# Streptomyces HNH endonuclease: a minibinder and its edits

The binder covers a compact, mostly nonpolar patch on the target, an HNH endonuclease from Streptomyces. A short helix and the loop leading into it form most of this patch, and a second loop adds an edge. The binder is a 76-residue minibinder that meets the patch with one face of a β-sheet and one long helix. Every effect below rests on a structure prediction model's own assessment of the interface, so structures and outcomes alike are computed, not measured. Whether any of these designs really binds is unknown.

Target sequence: MARIRIWIDPFHADGTVCTHAIKPSGKPRDPKSGCTGRKNYQVMCSEHGKVGEPHGLRVLAEPAQSAHRDSHKAVPASNAA

Starting binder sequence: SEEEFEIYKLPGIAGIVREARKYFTVRIFRQGDRYVIIITTKDGNKSVFRVPADKDAERKMRRWLRRVLDQAREAS

Predicted starting complex, target first:
Amino acid sequence: MARIRIWIDPFHADGTVCTHAIKPSGKPRDPKSGCTGRKNYQVMCSEHGKVGEPHGLRVLAEPAQSAHRDSHKAVPASNAA
Amino acid sequence: SEEEFEIYKLPGIAGIVREARKYFTVRIFRQGDRYVIIITTKDGNKSVFRVPADKDAERKMRRWLRRVLDQAREAS
């Protein structure tokens, strides 16, 4: 039950998470959906919330996702300072 | 530079790096037992890809950079 989830969310310019159907360009597939397009991609953690900087491409956020996942696996030198 | 020296040592990615530099600042160097790729976007944000400097490193770097290029072209 102590499962950590680390994922990448797409965000509109107004800071809301995009759940709309999207073209590869990041523009909305349905222009009448009210979607303003995806501006940024952000690594998210179920424990820490937003992690690191936003990125303009999903692939650019992936290394930060991996690094954060690794930080949950690493045990800091406990009993050592 | 040290970055150009490392790219010269990795001929399998030189072409992809040249293409990626049309969109981003791309730096590649060795840090300890890892290769490091740093992509800096126009807003100053950095994406840092690290991979162990083993027999699979060039393949992993090429795969990631190709995906970066594909997404950059789709977004432009």
């Amino acid at each position: 039950m102590a499962r950590i989830r680390i994922w990448i969310d797409p965000f509109h310019a107004d800071g809301t998470v995009c759940t709309h159907a999207i073209k590869p360009s990041g523009k909305p597939r349905d222009p009448k959906s009210g979607c303003t397009g995806r501006k940024n991609y952000q690594v998210m953690c179920s424990e820490h919330g937003k992690v690191g900087e936003p990125h303009g491409l999903r692939v650019l956020a992936e290394p930060a996702q991996s690094a954060h996942r690794d930080s949950h696996k690493a045990v800091p030198a406990s009993n050592a300072a | 530079s040290e970055e150009e020296f490392e790219i010269y040592k990795l001929p399998g990615i030189a072409g992809i790096v040249r293409e990626a530099r049309k969109y981003f600042t791309v730096r590649i160097f060795r840090q300890g037992d890892r290769y490091v790729i740093i992509i800096t976007t126009k807003d100053g944000n950095k994406s840092v890809f690290r991979v162990p400097a083993d027999k699979d490193a060039e393949r992993k770097m090429r795969r990631w950079l190709r995906r970066v290029l594909d997404q950059a072209r789709e977004a432009s």

On the target, the helix offers R58, V59, L60, E62 and P63. The loop before it offers E53, P54, H55 and L57, and the separate loop offers P24 and S25. Leucine, valine and proline dominate, with acidic E53 and E62 among them and some backbone groups open to hydrogen bonds.

In the starting binder, strand residues I39 and F49 rest against the target's L60 and P63. N45 and S47 hydrogen-bond through their side chains to the backbone of P54 and L60. On helix 2, W64, V68 and Q71 cover V59 and its neighbors, R67 forms a salt bridge with E62, and E74 sits by P24. This design is the first baseline; any mutant predicted to do better replaces it.

## K46L

K46L is predicted to render the binder neither more nor less potent at binding the target. K46 is on strand 3 of the binder, at the rim of the interface, where it makes only slight contact with the target's E53 and H55. L46 keeps a slight contact with H55 and loses the one with E53. The edit removes a positive charge near an acidic residue, yet the prediction shows no cost, probably because the lysine is too loosely engaged to contribute much. The baseline stays as it was.

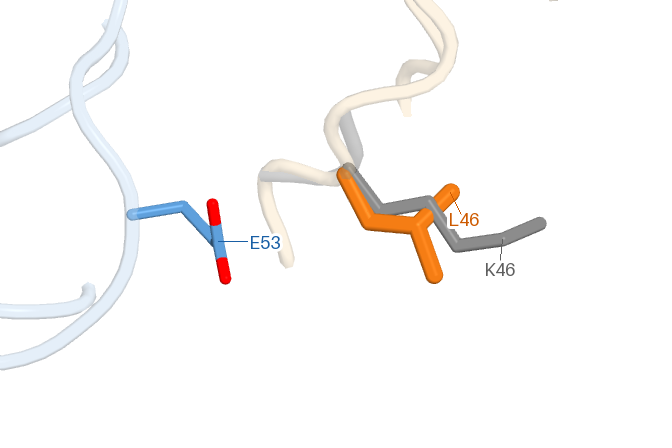
Close-up of K46L, with the old side chain in gray, the new one in orange and the target's E53 in blue. Here and below, any dashes link polar atoms that lie close in one sampled model; only those that persist from model to model count as bonds in the text.

## F5I + N45V

The mutant bearing F5I + N45V is predicted to outperform the baseline. Residue 5 lies in a loop near the start of the binder and has no steady contact with the target as either phenylalanine or isoleucine. The visible change is at position 45 on strand 3. N45 hydrogen-bonds to the backbone of the target's P54; V45 gives that up and lies against E53 instead. A small nonpolar side chain may suit this spot better than an amide, even at the price of a hydrogen bond. The two edits come together, though, so the gain can't be assigned to either. Both carry forward, and the baseline now has I5 and V45.

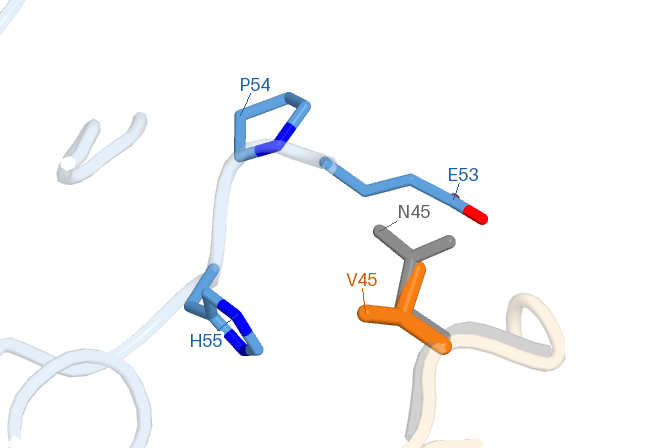
Close-up of N45V beside the target's E53, P54 and H55.

## I39Y + Q71D

Against the baseline, I39Y + Q71D likely loses on binding, and the predicted drop is large. I39, on strand 2, rests against the target's L60. Q71, on helix 2, covers L57 and V59 and hydrogen-bonds to the backbone of V59. With both edits in place, the model no longer settles on a trustworthy placement for the binder, so there are no new contacts to read. Tyrosine is bulkier than isoleucine and brings a hydroxyl to a nonpolar contact, while aspartate is shorter than glutamine and adds a negative charge. Either change could plausibly hurt, and this mutant doesn't separate them. The baseline keeps I39 and Q71.

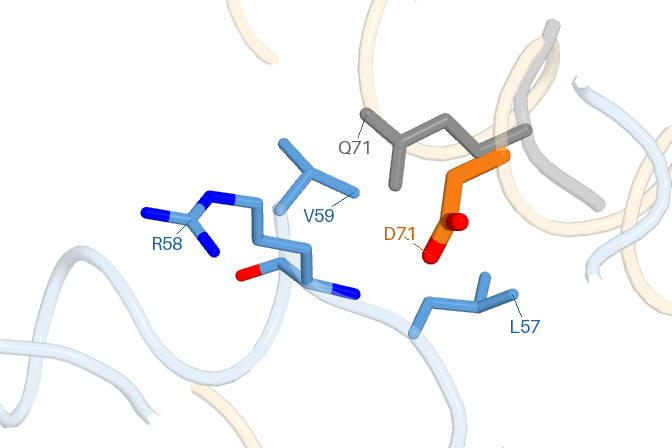
Close-up of Q71D, laid onto the earlier design's pose, near the target's L57, R58 and V59.

## E74A

E74A is predicted to render the binder more potent at binding the target. Position 74 is near the end of helix 2, facing the target's separate loop. E74 makes only light contact with P24 and S25, whereas A74 sits snugly against P24. The likely reason is polarity: a small nonpolar side chain is a better match for a proline than a charged carboxylate is. This edit is made alone, so the predicted gain belongs to it. A74 joins I5 and V45 in the baseline.

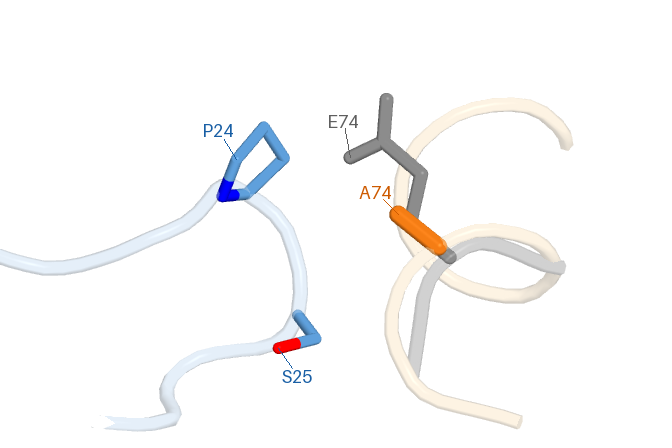
Close-up of E74A next to the target's P24 and S25.

## G12S + D54S

The mutant bearing G12S + D54S is predicted to perform like the baseline. Both positions are in binder loops, and neither has a steady contact with the target before or after the edits. D54S also removes a negative charge, but away from the interface that appears to matter little. The baseline is unchanged.

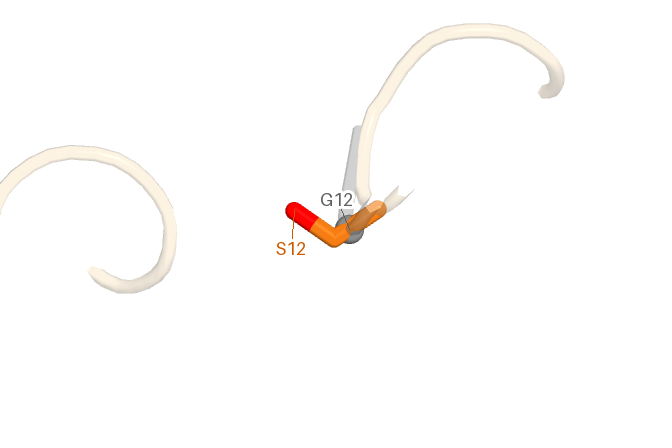
Close-up of G12S, where no target residue is close enough to be drawn.

## L10F + K46Q

Against the baseline, L10F + K46Q likely ties on binding. Residue 10 is in a loop and has no steady contact with the target as leucine or phenylalanine. At position 46, glutamine replaces lysine and keeps the same faint contact with the target's H55. Elsewhere, the unedited Q71 loses its hydrogen bond to the backbone of R58. The contacts don't explain why that loss carries no predicted penalty. The baseline stays put.

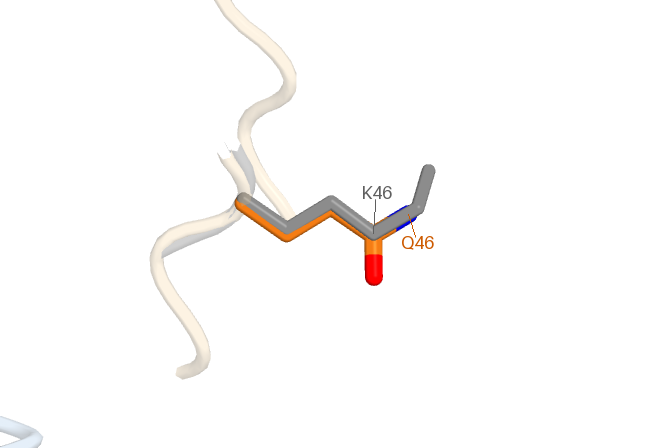
Close-up of K46Q, where no target residue is close enough to be drawn.

## V68F

V68F is predicted to render the binder far less potent at binding the target. V68 is in the middle of the helix 2 face, resting against the target's V59 and L60. With phenylalanine there, the model finds no placement it trusts, and the new contacts can't be described. The chemistry remains nonpolar, so size is the likelier problem: an aromatic ring probably needs more room than this close-fitting spot allows. The baseline keeps V68.

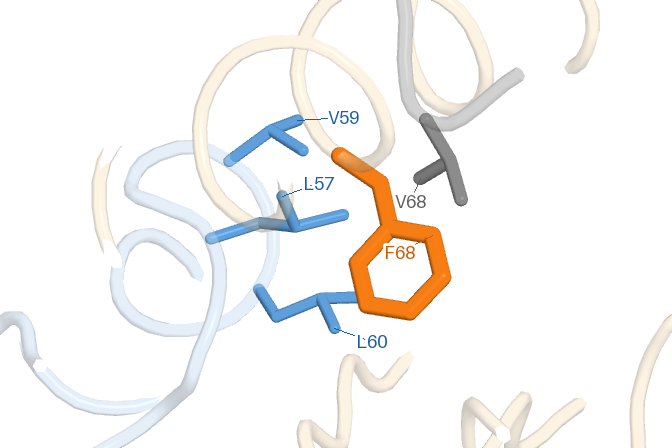
Close-up of V68F, laid onto the earlier design's pose, near the target's L57, V59 and L60.

## V48W

The mutant bearing V48W is predicted to underperform the baseline by a wide margin. V48 is on strand 3 and only grazes the target's P63. Tryptophan is much larger, and with it the predicted binding arrangement is no longer reliable. A light contact at the start doesn't mean there is space to fill; the added bulk probably disturbs the way the binder sits, though the prediction gives no dependable contacts to confirm that. V48 remains in the baseline.

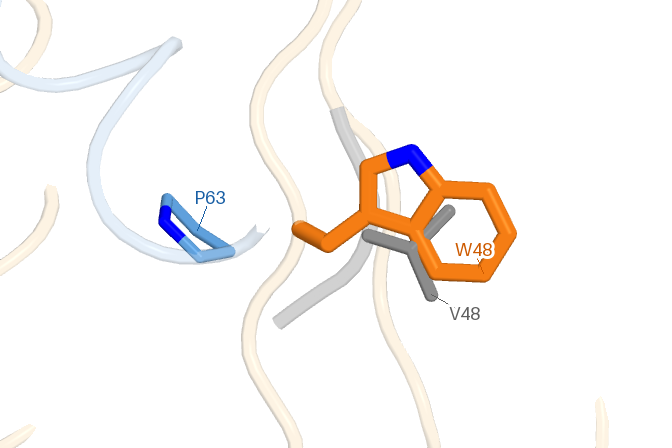
Close-up of V48W, laid onto the earlier design's pose, by the target's P63.

## A72F + A75L

Against the baseline, A72F + A75L likely loses on binding, again with a large predicted drop. Both alanines are on helix 2. A72 lightly meets the target's L57, and A75 lightly meets S25 and L57. The edits replace two very small side chains with two much larger nonpolar ones, and the model loses confidence in where the binder sits. Crowding between the helix and the target loops is a reasonable inference, but the pair doesn't show whether one edit or both are responsible. Both alanines stay.

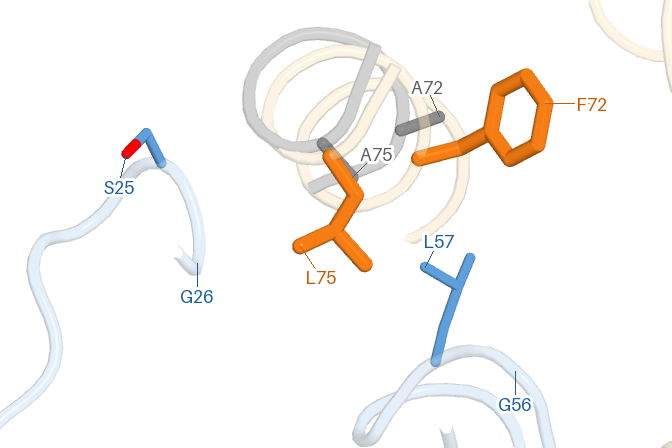
Close-up of A72F and A75L near the target's S25, G26, G56 and L57.

## I28L

I28L is predicted to render the binder neither more nor less potent at binding the target. Residue 28 is on strand 1 and has no steady contact with the target in either form. Isoleucine and leucine are also nonpolar side chains of the same size, so a small effect is unsurprising. The baseline is unchanged.

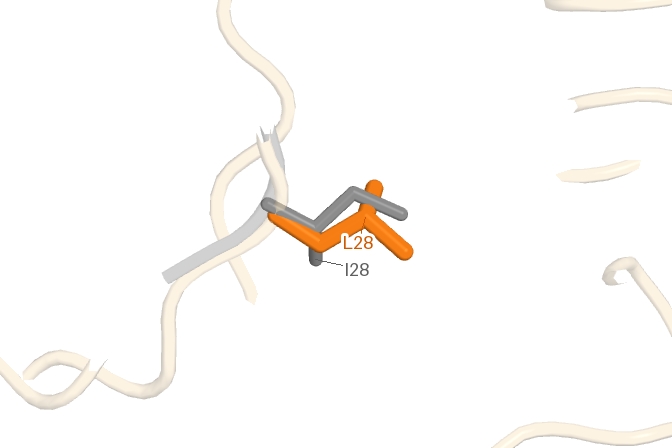
Close-up of I28L, where no target residue is close enough to be drawn.

## E3V + Q31E

The mutant bearing E3V + Q31E is predicted to perform like the baseline. E3 is in the loop at the start of the binder and Q31 is on strand 1; neither touches the target steadily, before or after. One edit removes a negative charge and the other adds one, so the binder's net charge is about the same. With no contact altered, the tie fits. Neither edit carries forward.

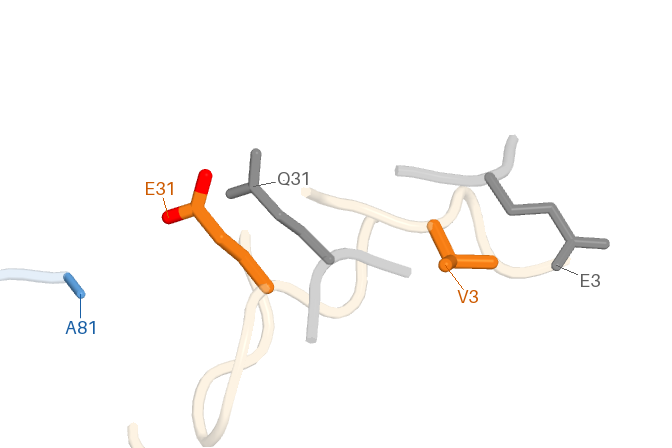
Close-up of E3V and Q31E, with the target's A81 drawn.

## V45Y

Against the baseline, V45Y likely loses on binding, by a large predicted margin. V45 lies against the target's E53 and H55. Tyrosine is far bulkier and carries a hydroxyl, and with it the model gives no dependable placement. Asparagine and valine, both modest in size, each gave a readable interface here, so bulk is the more likely fault than polarity alone. The baseline keeps V45.

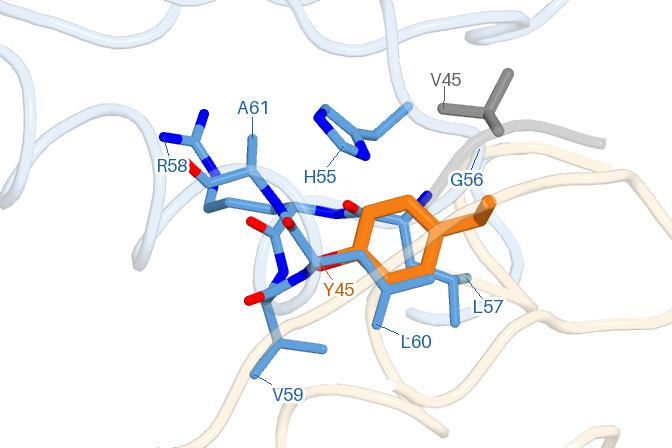
Close-up of V45Y, laid onto the earlier design's pose, near the target's H55 to A61.

## Q71W

Q71W is predicted to render the binder far less potent at binding the target. In the baseline, Q71 does two jobs: it covers L57 and V59, and its side chain hydrogen-bonds to the backbone of R58 and V59. Tryptophan exchanges a slim polar amide for a large, mostly nonpolar ring system, and the binding pose becomes unreliable. The likely cause is a side chain too big for the space and poorly suited to replacing both hydrogen bonds. Unlike the earlier Q71D, this edit is tested alone, so the predicted loss can be assigned to it. Q71 stays.

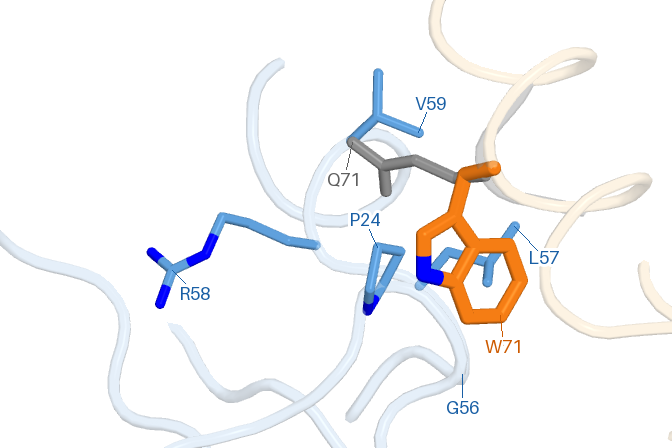
Close-up of Q71W, laid onto the earlier design's pose, near the target's P24, G56, L57, R58 and V59.

## K46Q

The mutant bearing K46Q is predicted to perform like the baseline. This is the glutamine edit seen earlier with L10F, now alone. K46 and Q46 both make the same marginal contact with the target's H55. Losing the positive charge again has no visible predicted cost, which suggests this rim position contributes little. The baseline keeps K46.

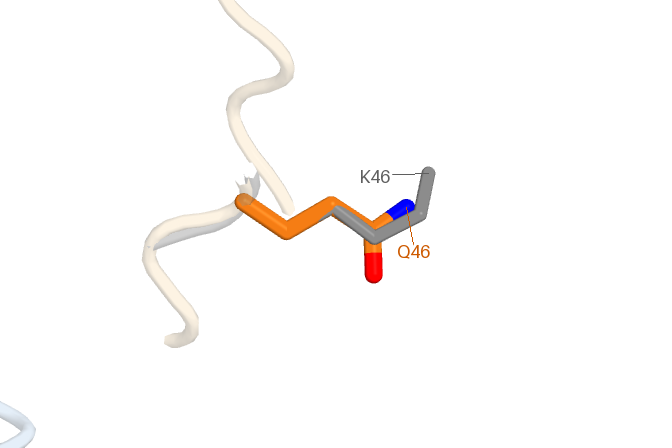
Close-up of K46Q made alone, where no target residue is close enough to be drawn.

## F29A + F49L

Against the baseline, F29A + F49L likely ties on binding. F29 is on strand 1 and has no steady contact with the target, nor does A29. F49, on strand 3, rests against the target's P63, and L49 does the same. Leucine probably works as a stand-in because it still offers proline a sizable nonpolar surface. The baseline retains both phenylalanines.

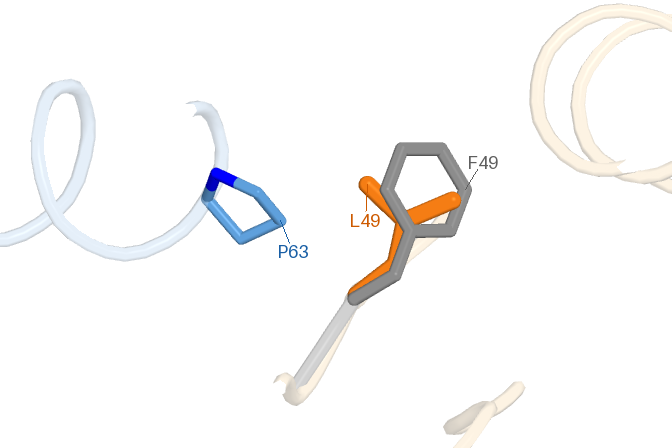
Close-up of F49L against the target's P63.

## Y8A + F49L

Y8A + F49L is predicted to render the binder neither more nor less potent at binding the target. Y8 is in a loop without steady contact with the target, and A8 has none either. L49 again takes over the contact with P63. F49L has now appeared with two different partners and the prediction hardly moves either time, although it is never tested alone. The baseline stands.

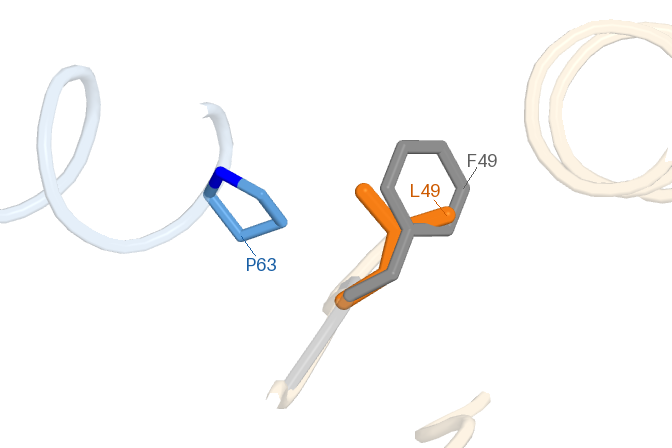
Close-up of F49L, here made with Y8A, against the target's P63.

## The overall best

The best design is the baseline set at E74A. It differs from the starting binder by F5I, N45V and E74A, is predicted to outperform it, and has a confidently modelled interface.

Final binder sequence: SEEEIEIYKLPGIAGIVREARKYFTVRIFRQGDRYVIIITTKDGVKSVFRVPADKDAERKMRRWLRRVLDQARAAS

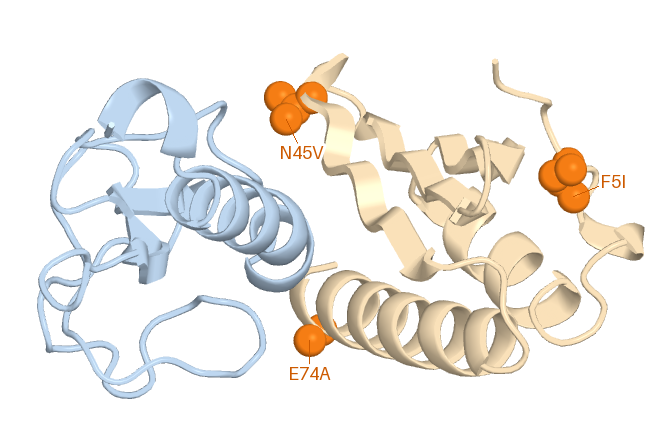
The whole final complex, with the target in pale blue, the binder in pale orange and the side chains that differ from the start as orange spheres.

## What this target wants from a binder

The predictions favor a close-fitting, mostly nonpolar surface over the target's V59, L60 and P63, with a few well-placed polar contacts around it. On the binder's strands, I39 and F49 supply nonpolar cover for L60 and P63, and leucine seems to serve as well as phenylalanine at 49. Position 45 favors a modest side chain: valine is in the best design, while tyrosine is predicted to be far worse.

On helix 2, position 68 favors valine over phenylalanine, and position 71 favors glutamine, which combines nonpolar cover with hydrogen bonds to the target's backbone. Position 74 favors a small nonpolar residue against P24. W64, the R67 salt bridge with E62, and the S47 hydrogen bond to the backbone of L60 also belong to the modelled interface, but no edit tests them, so their importance is inferred from contacts alone.

The main thing to avoid is bulk where the fit is already close, at 45, 48, 68 and 71, and probably at 72 or 75, which were enlarged only together. Light contact isn't an invitation to insert a large side chain. The rim position 46 tolerates lysine, leucine or glutamine, and the edits tried at positions without target contact mostly leave the prediction unchanged. F5I is the open question, since it arrived with N45V and was never tested alone.